# Mutating a minibinder against a YkvP/CgeB spore protein

The target is the spore protein YkvP/CgeB glycosyl transferase-like domain-containing protein.

Target sequence: MQVTVKLSSREGAAHISGILAGFTLLAKRGKLTLRVQDVRQGNPLAREALLETEIDGRTVVFDLMDGYFYNDPAAVLALFHRADVVFKRSFSEEKNRQFPGDIPAKLRPLGLNYYVTCPGSPLEAERSAKSRLKQWALSTRCYPQDFEARLTRVRKKPRILFLTRLWDPEEPAVQQYPDLQAEWRQVNADRIELLHRLQSAFPAQFTGGVSDNACARRLCPELIVPDKLTGKRAYLHRMQHTEICVASTGLHGSTGWKLAEYVAAGRAIVTEPLRYTLPGGFEEGKNYKTYTSPAECEEQLRQLLADPAAILAMAQHNAAYYQAWLRPEQQVRQALRQLETGEM

Starting binder sequence: MRIKSLTQLPDRGHGNRHHYALELEDGSWYVLSVLLDDDGDADFEVTNQYGRSQRFRIRGVNARNADDVKDYIRRNHRDILDRYDRGFQ

Every structure and effect described here is computed rather than measured.

## Strands 4 and 1

The first round pairs the binder mutations E45→R, on strand 4, and D68→E, on helix 1. Neither original residue keeps a steady contact with the target. The variant is predicted to be far better able to bind than the starting design.

R45 forms a salt bridge with the target's D72, while E68 makes no lasting contact and binder L9 loses its packing against target L77. Putting a positive charge beside an aspartate probably explains the gain, although neither mutation is tested alone. Both enter the baseline, the best design so far, on which each new variant is built.

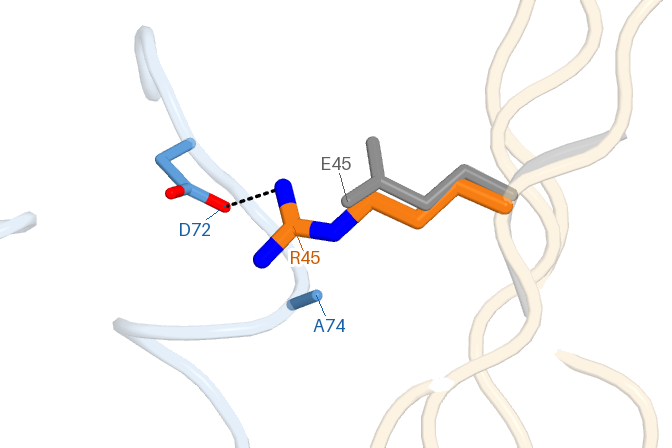
E45→R near target D72 and A74, with the old side chain in gray, the new one in orange and target residues in blue. Here and below, any dashes link polar atoms that lie close in one sampled model; some don't hold up in repeat predictions, and the text doesn't count them.

Next comes S5→R on strand 1, where the serine has no regular partner on the target. With this mutation, predicted affinity rises. R5 hydrogen-bonds to the backbone of target R97 and F99, and binder E23 now also rests against target P100. Arginine likely reaches backbone carbonyls that are too distant for serine. R5 joins the baseline.

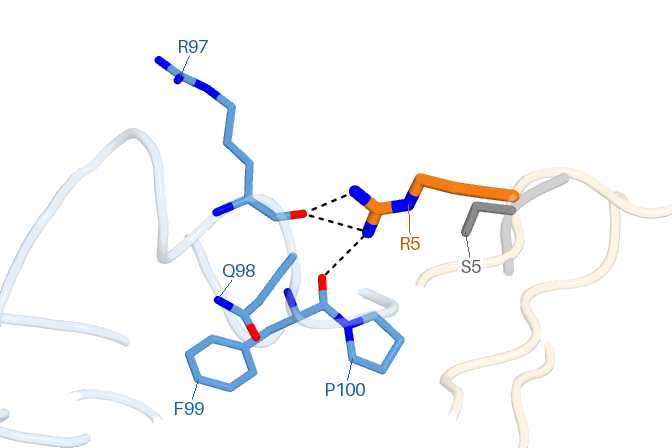
S5→R beside target R97, Q98, F99 and P100.

## The loop around position 12 and the strand arginines

Round three combines R12→S, in a loop, with H19→Y on strand 2. In the baseline, R12 lies against target F69 and H252 and hydrogen-bonds to the latter, while H19 touches target P73. Modelled engagement stays about the same, so the baseline stands.

S12 only grazes target Y68 and P73, and Y19 keeps the P73 contact. Binder T7 gains a hydrogen bond to the backbone of target Q98, and binder L9 meets target L77 and F99, which may offset the lost arginine contacts.

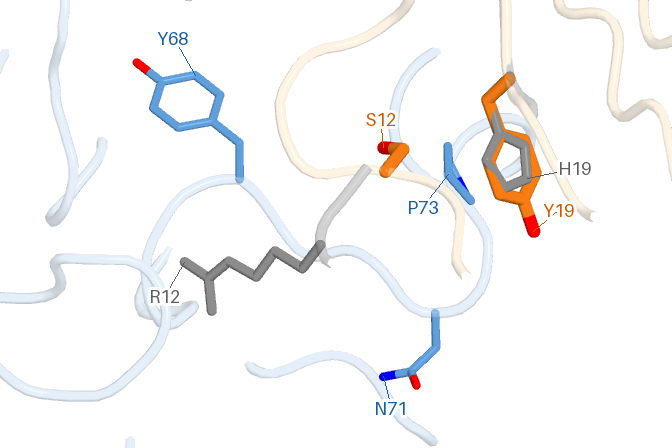
R12→S and H19→Y near target Y68, N71 and P73, with the old binder overlaid on the new pose.

Round four makes R5→D and R45→P, replacing the arginines that bond to the target's R97 and F99 backbone and to its D72. The computed result is a large loss of binding relative to the baseline, and neither mutation is kept.

Neither new residue holds a contact. Aspartate cannot donate hydrogen bonds to carbonyls, while proline has no charge to pair with D72 and may distort the strand. Either change could account for much of the loss.

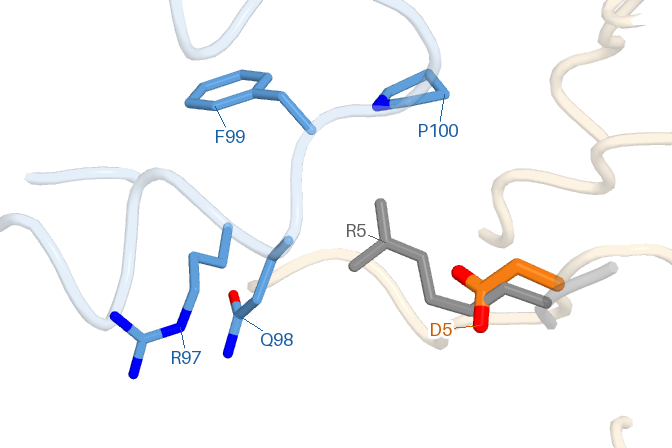
R5→D beside target R97, Q98, F99 and P100.

Round five changes the loop with R12→Q and H14→W. R12 contacts target F69 and H252, whereas H14 just brushes target Y177. The predicted hold on the target is neither tighter nor looser, and the baseline is retained.

Q12 hydrogen-bonds to the backbone of target Y68 and sits against F69 and P73. W14 spreads across target F69, Y177, D179, L180 and H252. The contacts do not explain why this broader footprint brings no benefit.

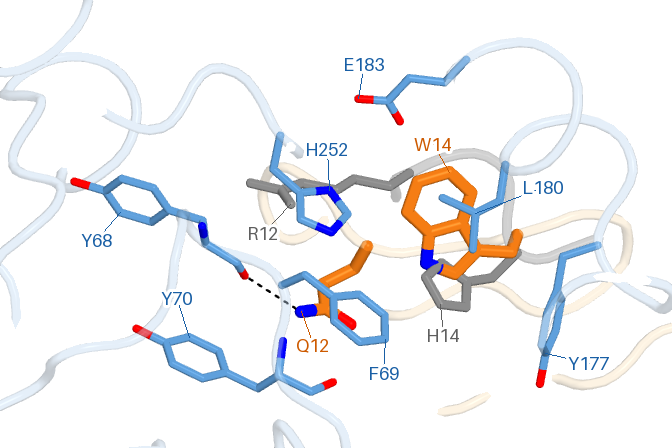
R12→Q and H14→W among target Y68, F69, Y177, L180 and H252, with the old binder overlaid on the new pose.

## Around target H81

Round six introduces the loop mutations G15→N and Y50→F. G15 skims target Y177, and Y50 leans on target H81. The variant is expected to bind about as well as the baseline and is set aside.

N15 hydrogen-bonds to the backbone of target Q176 and settles against Y177. F50 still meets H81, suggesting that the ring is enough for this contact without the hydroxyl.

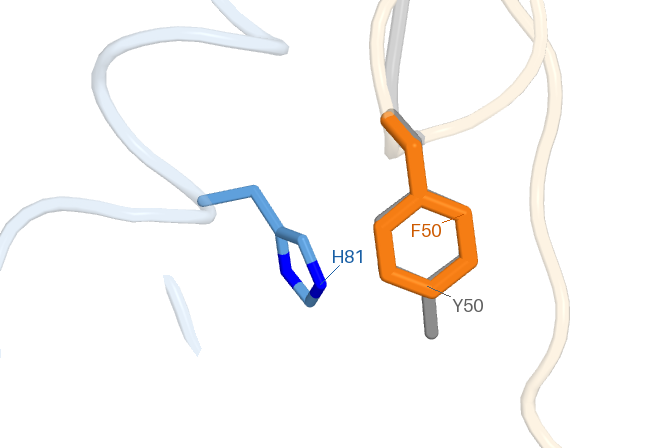
Y50→F next to target H81.

Round seven tests Q49→R alone. This loop glutamine both touches target H81 and hydrogen-bonds to it. With arginine in its place, predicted affinity holds steady, so Q49 stays. R49 preserves the packing but drops the hydrogen bond, which therefore seems dispensable.

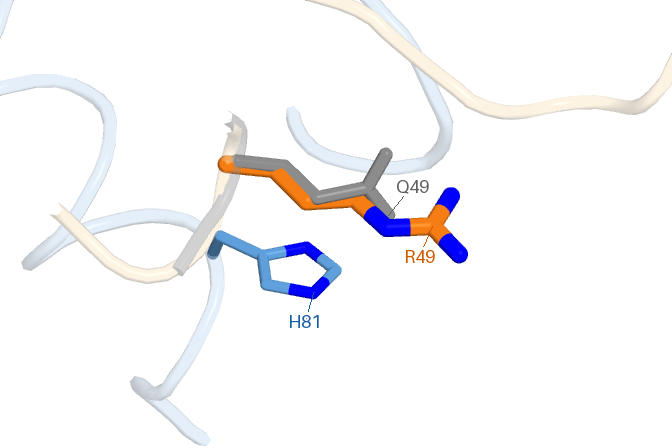
Q49→R next to target H81.

## The sheet against the target's P73–H81 helix

Round eight brings V31→Y on strand 3 and T47→F on strand 4. V31 lies against target P73, A74 and L77, and T47 against A74. Modelled engagement wanes sharply, and the pair is discarded.

The aromatic rings reach the same target residues, but other contacts disappear: binder R45 with target D72, binder W29 with target I103, and binder P10 with target Y68. The added bulk probably props the sheet away from the helix, though the effect cannot be assigned to either ring.

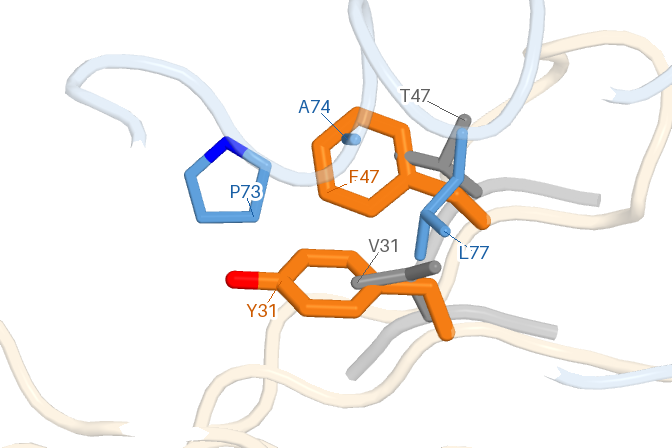
V31→Y and T47→F facing target P73, A74 and L77.

Round nine is W29→G on strand 3, where the tryptophan nestles among target L77, H81, P100 and I103. Predicted binding shows a large loss against the baseline, so W29 is retained.

The variant cannot be placed reliably on the target, leaving no new contacts to interpret. The indole bridges the target's helix and its P100 loop, so removing it likely takes away a central hydrophobic anchor. Glycine may also destabilize the strand.

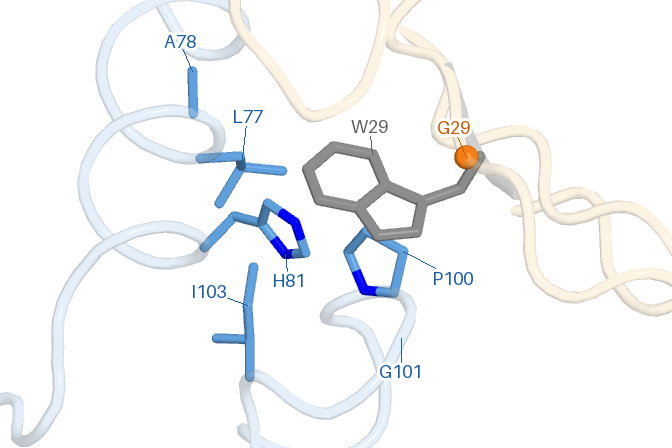
W29→G overlaid on the earlier design's pose, near target L77, H81, P100 and I103.

## Facing the target's P100 and F69 loops

Round ten applies R5→Q to the arginine that bonds to the backbone of target R97 and F99. The computed hold is looser, and R5 stays. Q5 keeps the hydrogen bond to R97 but not to F99, probably because its shorter, neutral side chain cannot span that stretch of backbone.

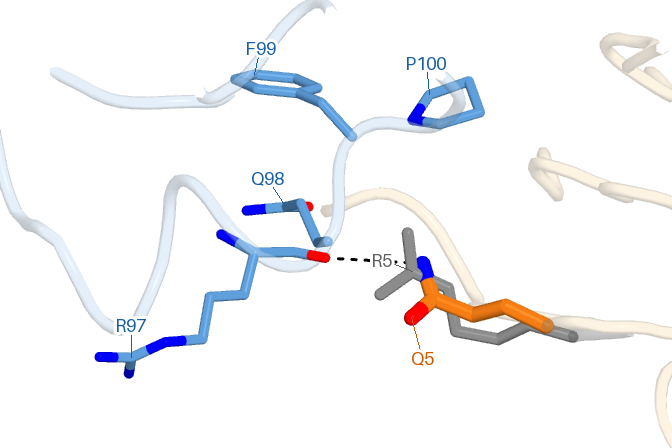
R5→Q beside target R97, Q98, F99 and P100.

Round eleven couples H14→D in the loop with A21→T on strand 2. H14 lightly touches target Y177, and A21 sits on target P100. The variant is predicted to be about as able to bind as the baseline and is not carried forward.

D14 lies against Y177 and T21 still meets P100. Binder L9 picks up target P73, while binder T7 leaves target Q98. Position 21 apparently has room for a slightly larger side chain.

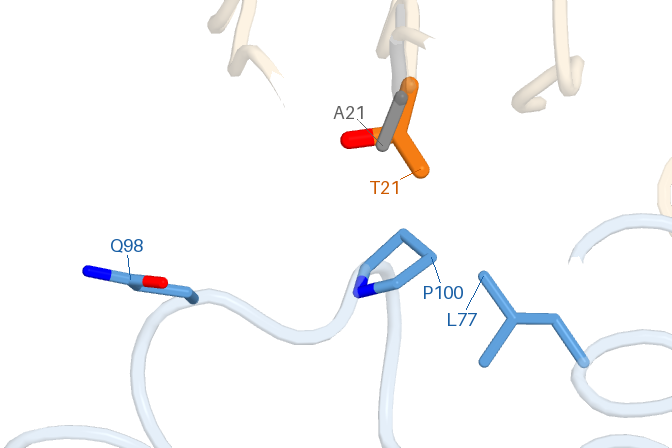
A21→T near target L77, Q98 and P100.

Round twelve joins R12→Y with H19→Y, replacing the residues that contact target F69 and H252, and target P73, respectively. With both introduced, modelled affinity is essentially level, and the baseline stands.

Y12 rests on target F69 and P73 and hydrogen-bonds to the Y70 backbone, while Y19 stays on P73. The loop seems to trade one set of contacts for another of similar worth.

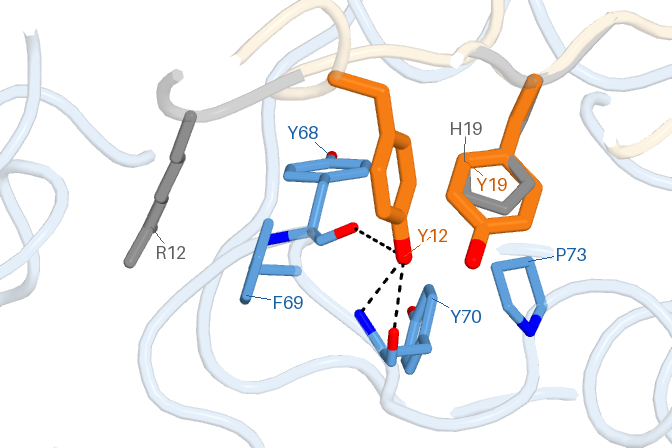
R12→Y and H19→Y near target Y68, F69, Y70 and P73, with the old binder overlaid on the new pose.

Round thirteen uses R12→M alone, again replacing the partner of target F69 and H252. Predicted engagement persists about unchanged, so R12 remains. M12 instead touches target Y70, P73 and F99. Since variants carrying serine, glutamine, tyrosine or methionine all match the baseline, this position appears permissive.

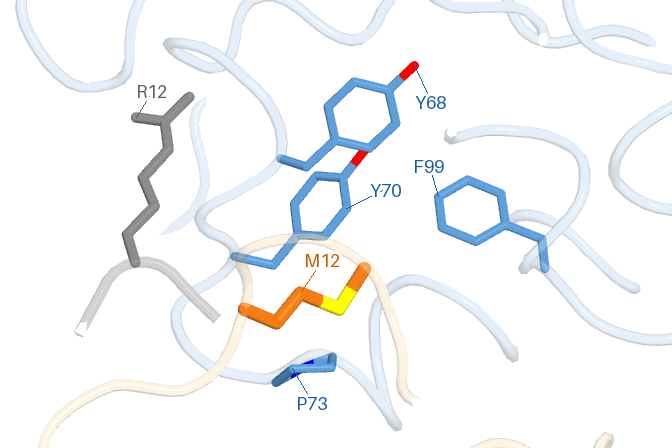
R12→M near target Y68, Y70, P73 and F99, with the old binder overlaid on the new pose.

## Around target L77 and R97–P100

Round fourteen combines L9→E and W29→F. The loop residue L9 makes only glancing contact with target P73, L77 and Q98, while W29 fits against target L77, H81, P100 and I103. The computed result is a large drop in binding from the baseline, and both mutations are dropped.

No dependable bound arrangement emerges. Phenylalanine may be too small to cover the tryptophan's site, and glutamate may bring charge too near a nonpolar surface, but this pairing cannot separate the two.

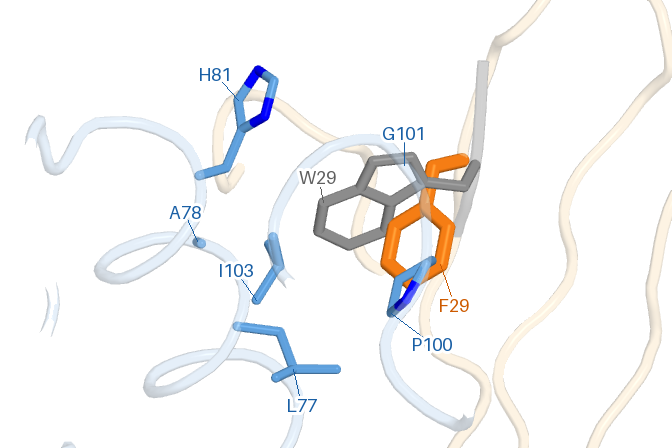
W29→F overlaid on the earlier design's pose, near target L77, H81, P100 and I103.

Round fifteen makes R5→M and G13→S. R5 bonds to the backbone of target R97 and F99, and G13, in the loop, grazes target Y177. The predicted hold loosens, and neither mutation is adopted.

M5 lies on target P100 without those hydrogen bonds, S13 scarcely reaches target D179, and binder E23 loses its packing on P100. The serine may contribute, but the loss fits the R5→Q result, since methionine's side chain has length but no hydrogen-bond donor.

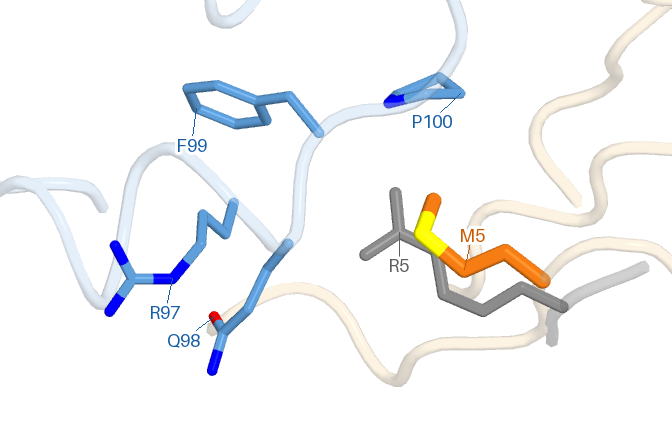
R5→M beside target R97, Q98, F99 and P100.

## The whole interface

The best design carries S5→R, E45→R and D68→E. It is predicted to bind far better than the starting design, with a confidently modelled interface.

Final sequence: MRIKRLTQLPDRGHGNRHHYALELEDGSWYVLSVLLDDDGDADFRVTNQYGRSQRFRIRGVNARNADEVKDYIRRNHRDILDRYDRGFQ

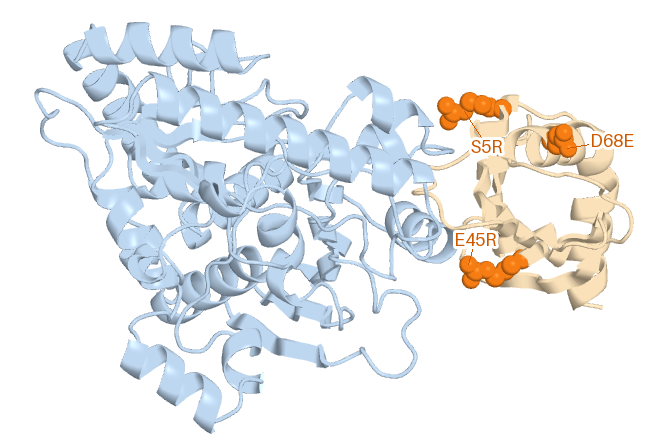
The final complex, with the target in pale blue, the binder in pale orange and side chains that differ from the start as orange spheres.

The predictions favor a binder with tryptophan at position 29 to cover target L77, H81, P100 and I103, and arginine at position 5 to hydrogen-bond to the target's R97 and F99 backbone. They also favor arginine at 45 opposite target D72 and compact side chains at 31 and 47 against the helix, although that evidence comes from paired mutations.

Binder positions 12, 14, 15, 19, 21, 49 and 50 accept the substitutions tried, and extra loop contacts bring no predicted gain. The changes to avoid are stripping away the W29 ring and replacing R5, and probably also placing proline at 45, an acid at 9, or bulky rings at 31 and 47 together.